An arginine near the start of a helix sits at the centre of this binding site, with more positive charge further along the helix and a hydrophobic patch beside it. The target is small ribosomal subunit protein bS20 from Gammaproteobacteria, and the binder is a nanobody. All structures and outcomes here are computed predictions, not laboratory measurements.

Target sequence: MANTAQARKRVRQADTRRLRNMSQNSSMRTIIKKFNKMIESNMIKEAKEFFTDVVKKVDTMVTKKLIHLNRASRLKSRLSKKLAAHSSK

Starting nanobody: QVQLVESGGRLVQTGGSLRLSCAASGDVSKIGDMGWFRQAPGKEREFVAAIEVQFEFPYYADSVAGRFTISRDNAKNTVALQMNSLKPEDTAIYYCAAASESSPDEDWDYWGQGTQVTVSS

This is the structural model for those sequences.
Amino acid sequence: MANTAQARKRVRQADTRRLRNMSQNSSMRTIIKKFNKMIESNMIKEAKEFFTDVVKKVDTMVTKKLIHLNRASRLKSRLSKKLAAHSSK
Amino acid sequence: QVQLVESGGRLVQTGGSLRLSCAASGDVSKIGDMGWFRQAPGKEREFVAAIEVQFEFPYYADSVAGRFTISRDNAKNTVALQMNSLKPEDTAIYYCAAASESSPDEDWDYWGQGTQVTVSS
């Protein structure tokens, strides 16, 4: 009886975690798309300010174990490089 | 264990266009980035373009930005490089490359055998 109730609780918790993870991944994709659009629209000052939020979100996803640390490091490096390349203008 | 196979390299004229394709097979679930490098005669291998596959973030070398477009087909584990406004200096062997999501640096873990692109004047 107790083990069955705990099993049902664990299923509910797993479903909640899965939905939250999908939402976090979708949010990250949206943030990256916004960042790219700022750069492509030559809104470099805005992109520089927004970059702080992007890095914070990437780091948060690592803390939540939603992405691997090394994937986050590579992503941050690529985002920073893209911003730097357009900032020289 | 990832295998990469390039296709599409050929002879084209200056100003022309060409599309390269790279198919990944094997343990593809752990790929973090896929992309392209090139090596011209007498030069070191250089980065061309890549895409981070989970968030679909494309990035390019300055020399090709605006002329080349990288895209990904998730259903086929395939990346494509659309090359427009080709110049003689784009002549090279083009290599598909992939990095594991867990790779600790800018190392690219897997490489194809290359496909020759020749741009004639």

Numbering is sequential along each chain, with no antibody scheme. Each mutant carries substitutions in the running best, initially the starting nanobody.

## Mutant 1: E101D

Problem: In CDR3, binder E101 forms a salt bridge with that central arginine, target R71, and its backbone hydrogen-bonds to R71 and R74. What does the shorter side chain of E101D do?

Solution: Predicted binding is essentially unchanged, and E101 stays. Aspartate loses the backbone bond to target R71 but keeps the salt bridge and the R74 bond, which may be enough.

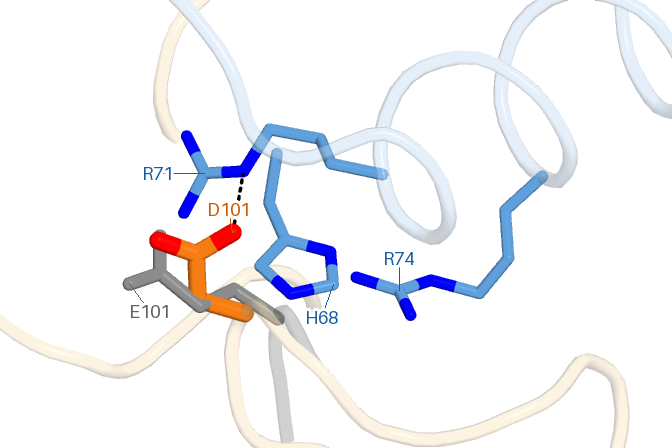
E101D, with the old side chain gray, the new one orange, and target H68, R71 and R74 blue. Each close-up shows one of several predicted models, with close polar atoms joined by dashes; the description keeps to bonds found in a majority of the models.

## Mutant 2: F55Y and S100R

Problem: In CDR2, binder F55 rests on the target's hydrophobic M28, I32, M61, I67 and L75. In CDR3, the S100 backbone hydrogen-bonds to target R74. How do F55Y and S100R fare together?

Solution: The pair is predicted to bind better and becomes the running best. Y55 keeps most of the packing and hydrogen-bonds to target N25, while R100 makes no stable contact. Tyrosine's hydroxyl is a plausible contributor, but this mutant cannot separate the substitutions.

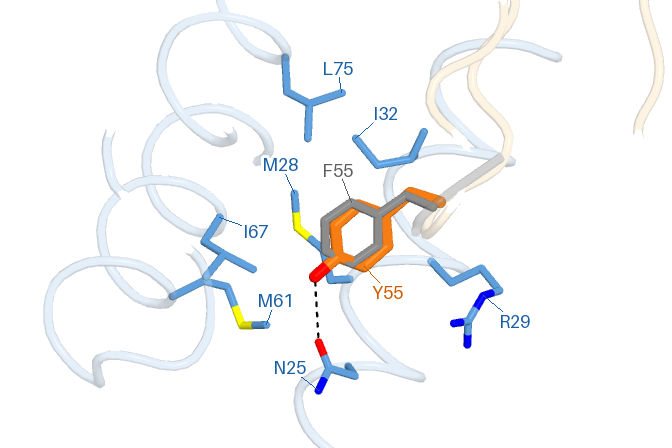
F55Y among target N25, M28, R29, I32, M61, I67 and L75.

## Mutant 3: S102P

Problem: Binder S102, in CDR3, hydrogen-bonds through its backbone to target N70. What happens with S102P?

Solution: It is expected to hurt greatly and is dropped. No reliable bound arrangement emerges. Proline restricts the backbone and lacks an amide hydrogen, so it may disrupt the loop's fit.

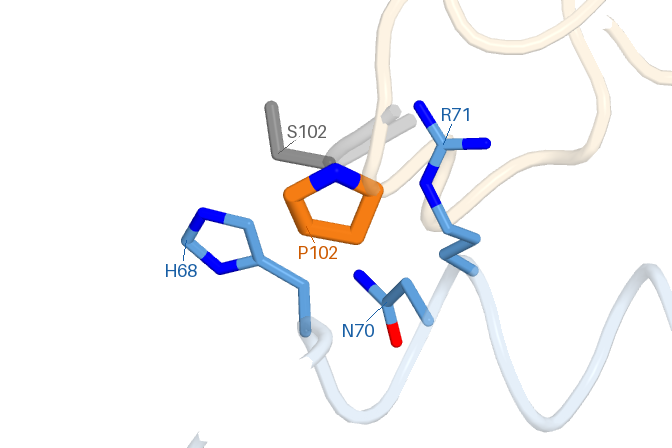
S102P overlaid on the earlier pose, near target H68, N70 and R71.

## Mutant 4: P58E

Problem: The backbone of binder P58, in CDR2, hydrogen-bonds to target K82. Does the negative charge of P58E matter?

Solution: It is predicted to be harmless, without a gain, so P58 stays. Glutamate only grazes target K82, apparently leaving the charges unpaired.

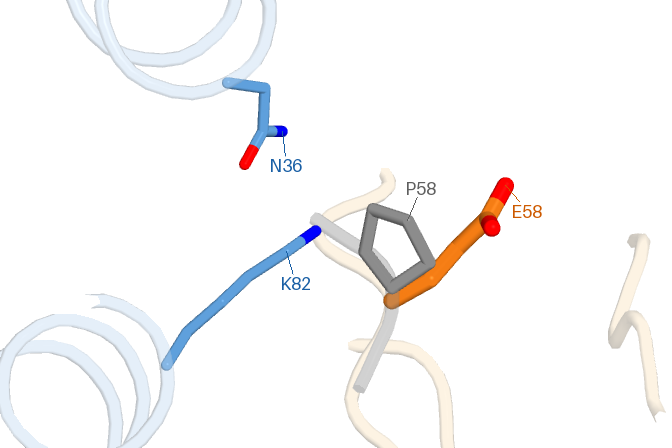
P58E beside target N36 and K82.

## Mutant 5: Y55R

Problem: Binder Y55 hydrogen-bonds to target N25 and lies against M28, R29, I32, I67 and L75. How does Y55R fare?

Solution: Predicted binding is sharply reduced, and Y55 stays. The nanobody cannot be placed with confidence. A positive side chain probably suits this greasy patch, bordered by target R29, far less than an aromatic ring does.

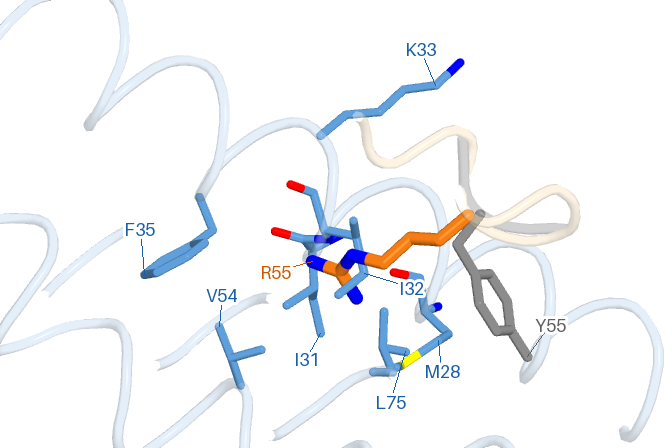
Y55R overlaid on the earlier pose, near target M28, I32, F35 and L75.

## Mutant 6: Y59K

Problem: Binder Y59, in CDR2, leans on target R78 and hydrogen-bonds to it. What does Y59K change?

Solution: This mutant is predicted to bind worse and is set aside. Lysine still touches target R78 but loses the hydrogen bond and sits near K81. Binder D105 and E106 also lose salt bridges. Charge repulsion and the missing ring may both contribute.

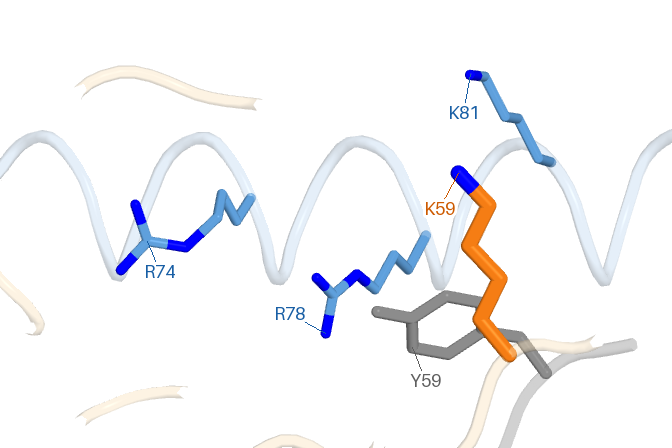
Y59K with target R74, R78 and K81.

## Mutant 7: I31V and F57W

Problem: In CDR1, the binder's I31 backbone hydrogen-bonds to target R71. In CDR2, F57 nestles among target I32, N36, R78, L79 and K82. What comes of I31V with F57W?

Solution: Together they are predicted to be very harmful, and neither is kept. V31 hardly reaches target R71, while W57 gains a hydrogen bond to target N36 but loses K82. The bulkier ring may shift CDR2, though either substitution could be responsible.

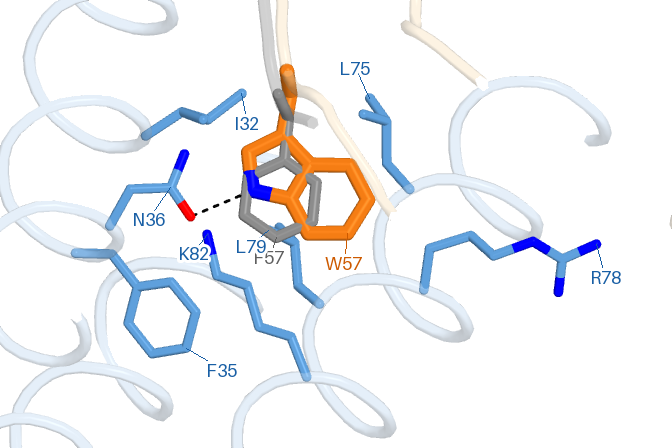
F57W among target I32, N36, R78, L79 and K82.

## Mutant 8: G32T

Problem: Binder G32, in CDR1, only brushes target R71. What happens when G32T adds a side chain?

Solution: Predicted binding is improved, giving a new running best. Threonine sits against target R71 and hydrogen-bonds to R74. These contacts apparently outweigh backbone hydrogen bonds lost elsewhere.

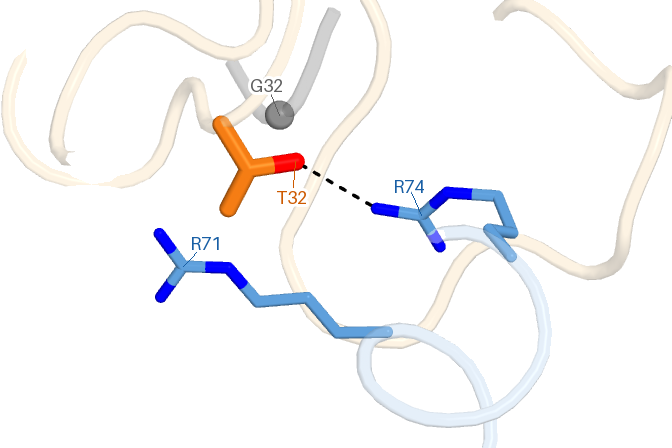
G32T with target R71 and R74.

## Mutant 9: E101D again

Problem: Binder E101 now touches target H68 and hydrogen-bonds to its backbone, besides engaging R71 and R74. How does E101D behave in this setting?

Solution: Predicted binding is again about the same, so E101 remains. Aspartate keeps the bond to target H68 and the R71 salt bridge, suggesting that either acid can reach.

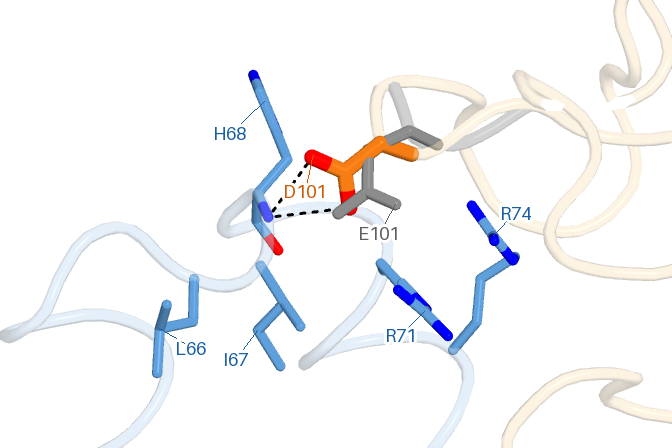
E101D near target I67, H68, R71 and R74.

## Mutant 10: P104I

Problem: Binder P104, in CDR3, skims target N70 and R74. Does P104I make a difference?

Solution: It is expected neither to help nor to hurt, and is not adopted. Isoleucine settles against target N70, but binder D105 loses its salt bridge to target R78. Gains and losses may cancel.

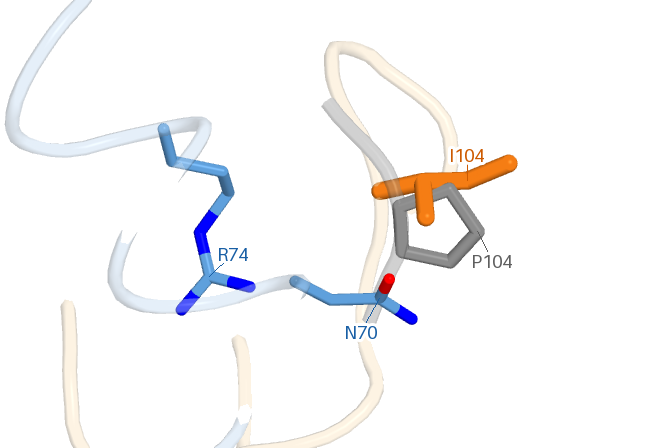
P104I beside target N70 and R74.

## Mutant 11: T32D and F57Q

Problem: Binder T32 contacts target R71 and R74, while binder F57 lies among target I32, N36, R78, L79 and K82. What do T32D and F57Q do together?

Solution: The mutant is predicted to bind far worse and is discarded. With no dependable pose, contacts cannot explain why. Losing threonine's shape, the hydrophobic ring, or both could be the cause.

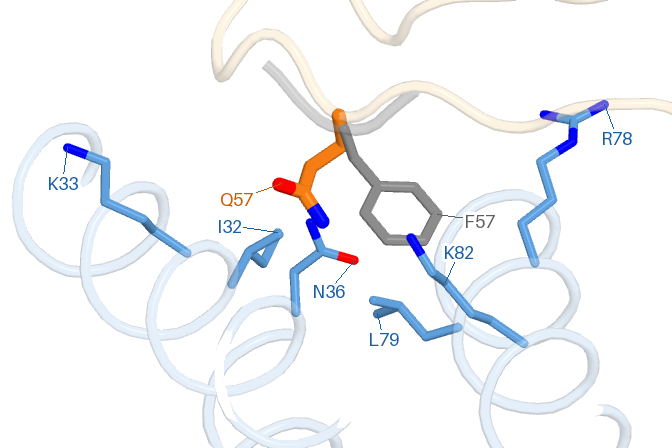
F57Q overlaid on the earlier pose, near target I32, N36, R78, L79 and K82.

## Mutant 12: Y55F

Problem: Binder Y55 hydrogen-bonds to target N25 and also touches M28, R29, I32 and L75. What follows when Y55F alone restores the original ring?

Solution: Predicted binding is reduced, so tyrosine stays. Phenylalanine still covers the hydrophobic patch, but neither it nor binder Q54 hydrogen-bonds to target N25. This isolates the hydroxyl, which likely secures the patch's polar edge.

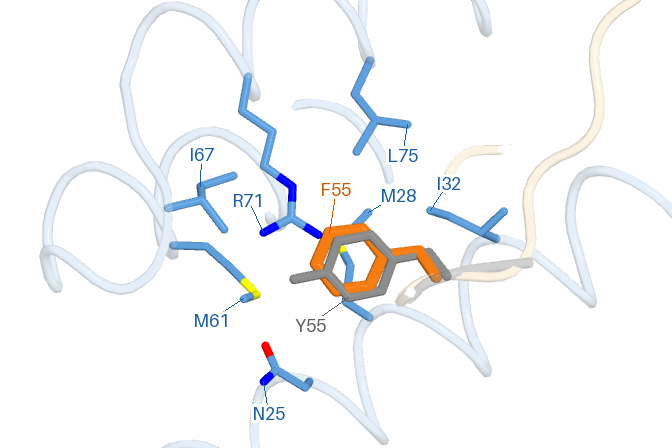
Y55F among target N25, M28, I32, I67, R71 and L75.

## Mutant 13: S102R

Problem: Binder S102 touches target H68, and its backbone hydrogen-bonds to N70. How does S102R fare against this positively charged target?

Solution: It is predicted to be helpful and joins the running best. Arginine keeps the same contacts, so they do not explain the gain. Elsewhere, binder E56 gains a salt bridge with target K33, possibly an indirect effect.

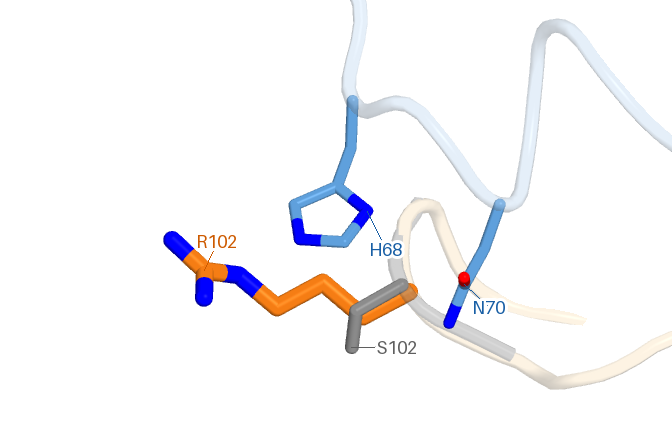
S102R with target H68 and N70.

## Mutant 14: T32G

Problem: Binder T32 still rests on target R71 and hydrogen-bonds to R74. What does reverting it with T32G do now?

Solution: It is expected to hurt badly, and T32 stays. Glycine scarcely meets target R71 and loses the R74 bond, supporting the idea that threonine's own contacts matter.

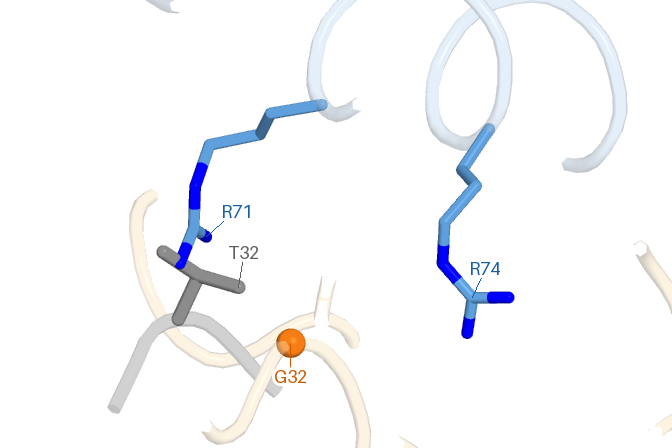
T32G beside target R71 and R74.

## Mutant 15: D105G

Problem: Binder D105, in CDR3, forms a salt bridge with target R78. What is the effect of D105G?

Solution: Predicted binding is roughly unchanged, and the running best stands. The bridge disappears, but target R78 gains one with binder D33 and a hydrogen bond with binder Y59, which may compensate.

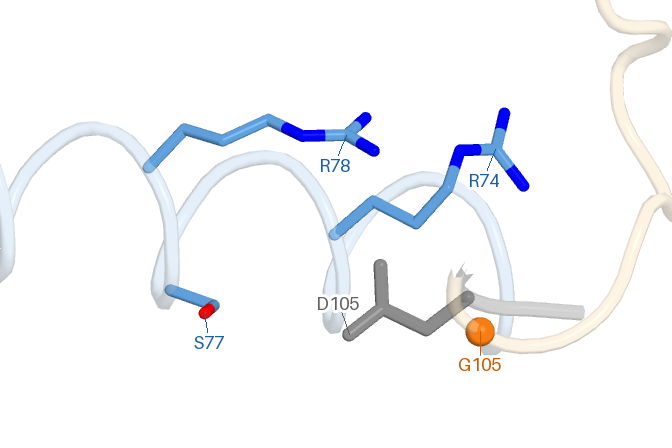
D105G near target R74, S77 and R78.

## Mutant 16: Q54T and Y59E

Problem: In CDR2, binder Q54 hydrogen-bonds to target N25 and R71 and, through its backbone, R29. Binder Y59 leans on target R78. How do Q54T and Y59E fare?

Solution: Predicted binding is greatly reduced, and neither is kept. E59 forms salt bridges with target R78 and K81, but T54 loses target N25, and binder E56 and D105 lose their bridges. The losses may outweigh the new charge pairs, though neither substitution can be singled out.

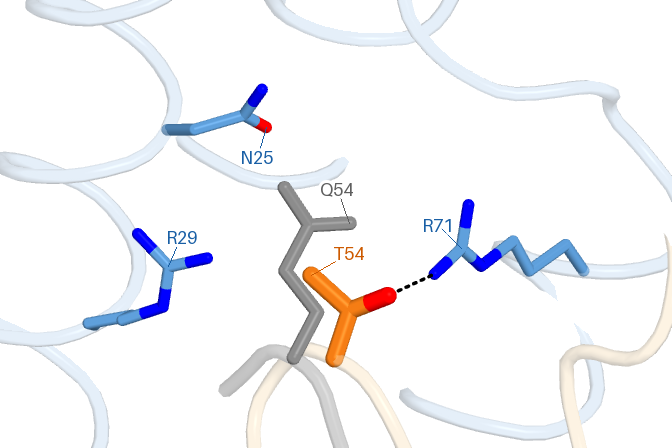
Q54T with target N25, R29 and R71.

## The overall best

The best design is mutant 13, carrying G32T, F55Y, S100R and S102R. It is predicted to bind far better than the starting nanobody, with a confidently modelled interface.

Final sequence: QVQLVESGGRLVQTGGSLRLSCAASGDVSKITDMGWFRQAPGKEREFVAAIEVQYEFPYYADSVAGRFTISRDNAKNTVALQMNSLKPEDTAIYYCAAARERSPDEDWDYWGQGTQVTVSS

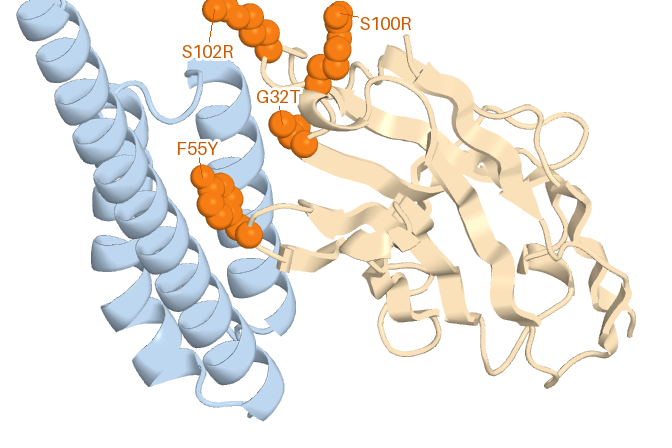
The final complex, with the target pale blue, the binder pale orange and the side chains that differ from the start as orange spheres.

## What this target wants

On the target's hydrophobic surface, the predictions favor aromatic residues in CDR2. Binder position 55 does best with tyrosine, whose ring covers the patch while its hydroxyl reaches target N25. Binder F57 and Y59 are worth keeping, although F57 is only ever changed alongside another residue.

Around target R71 and R74, the predictions favor threonine at binder position 32. Binder D33, E52 and E101 supply salt bridges, with either acid serving at 101. Binder position 102 does best with arginine, while 58, 104 and 105 tolerate the substitutions tried.

In the binder, the predictions argue against glycine at 32, arginine at 55, lysine at 59 and proline at 102. Although the site is strongly positive, no mutant that adds an acid improves predicted binding, so fit appears to matter as well as charge.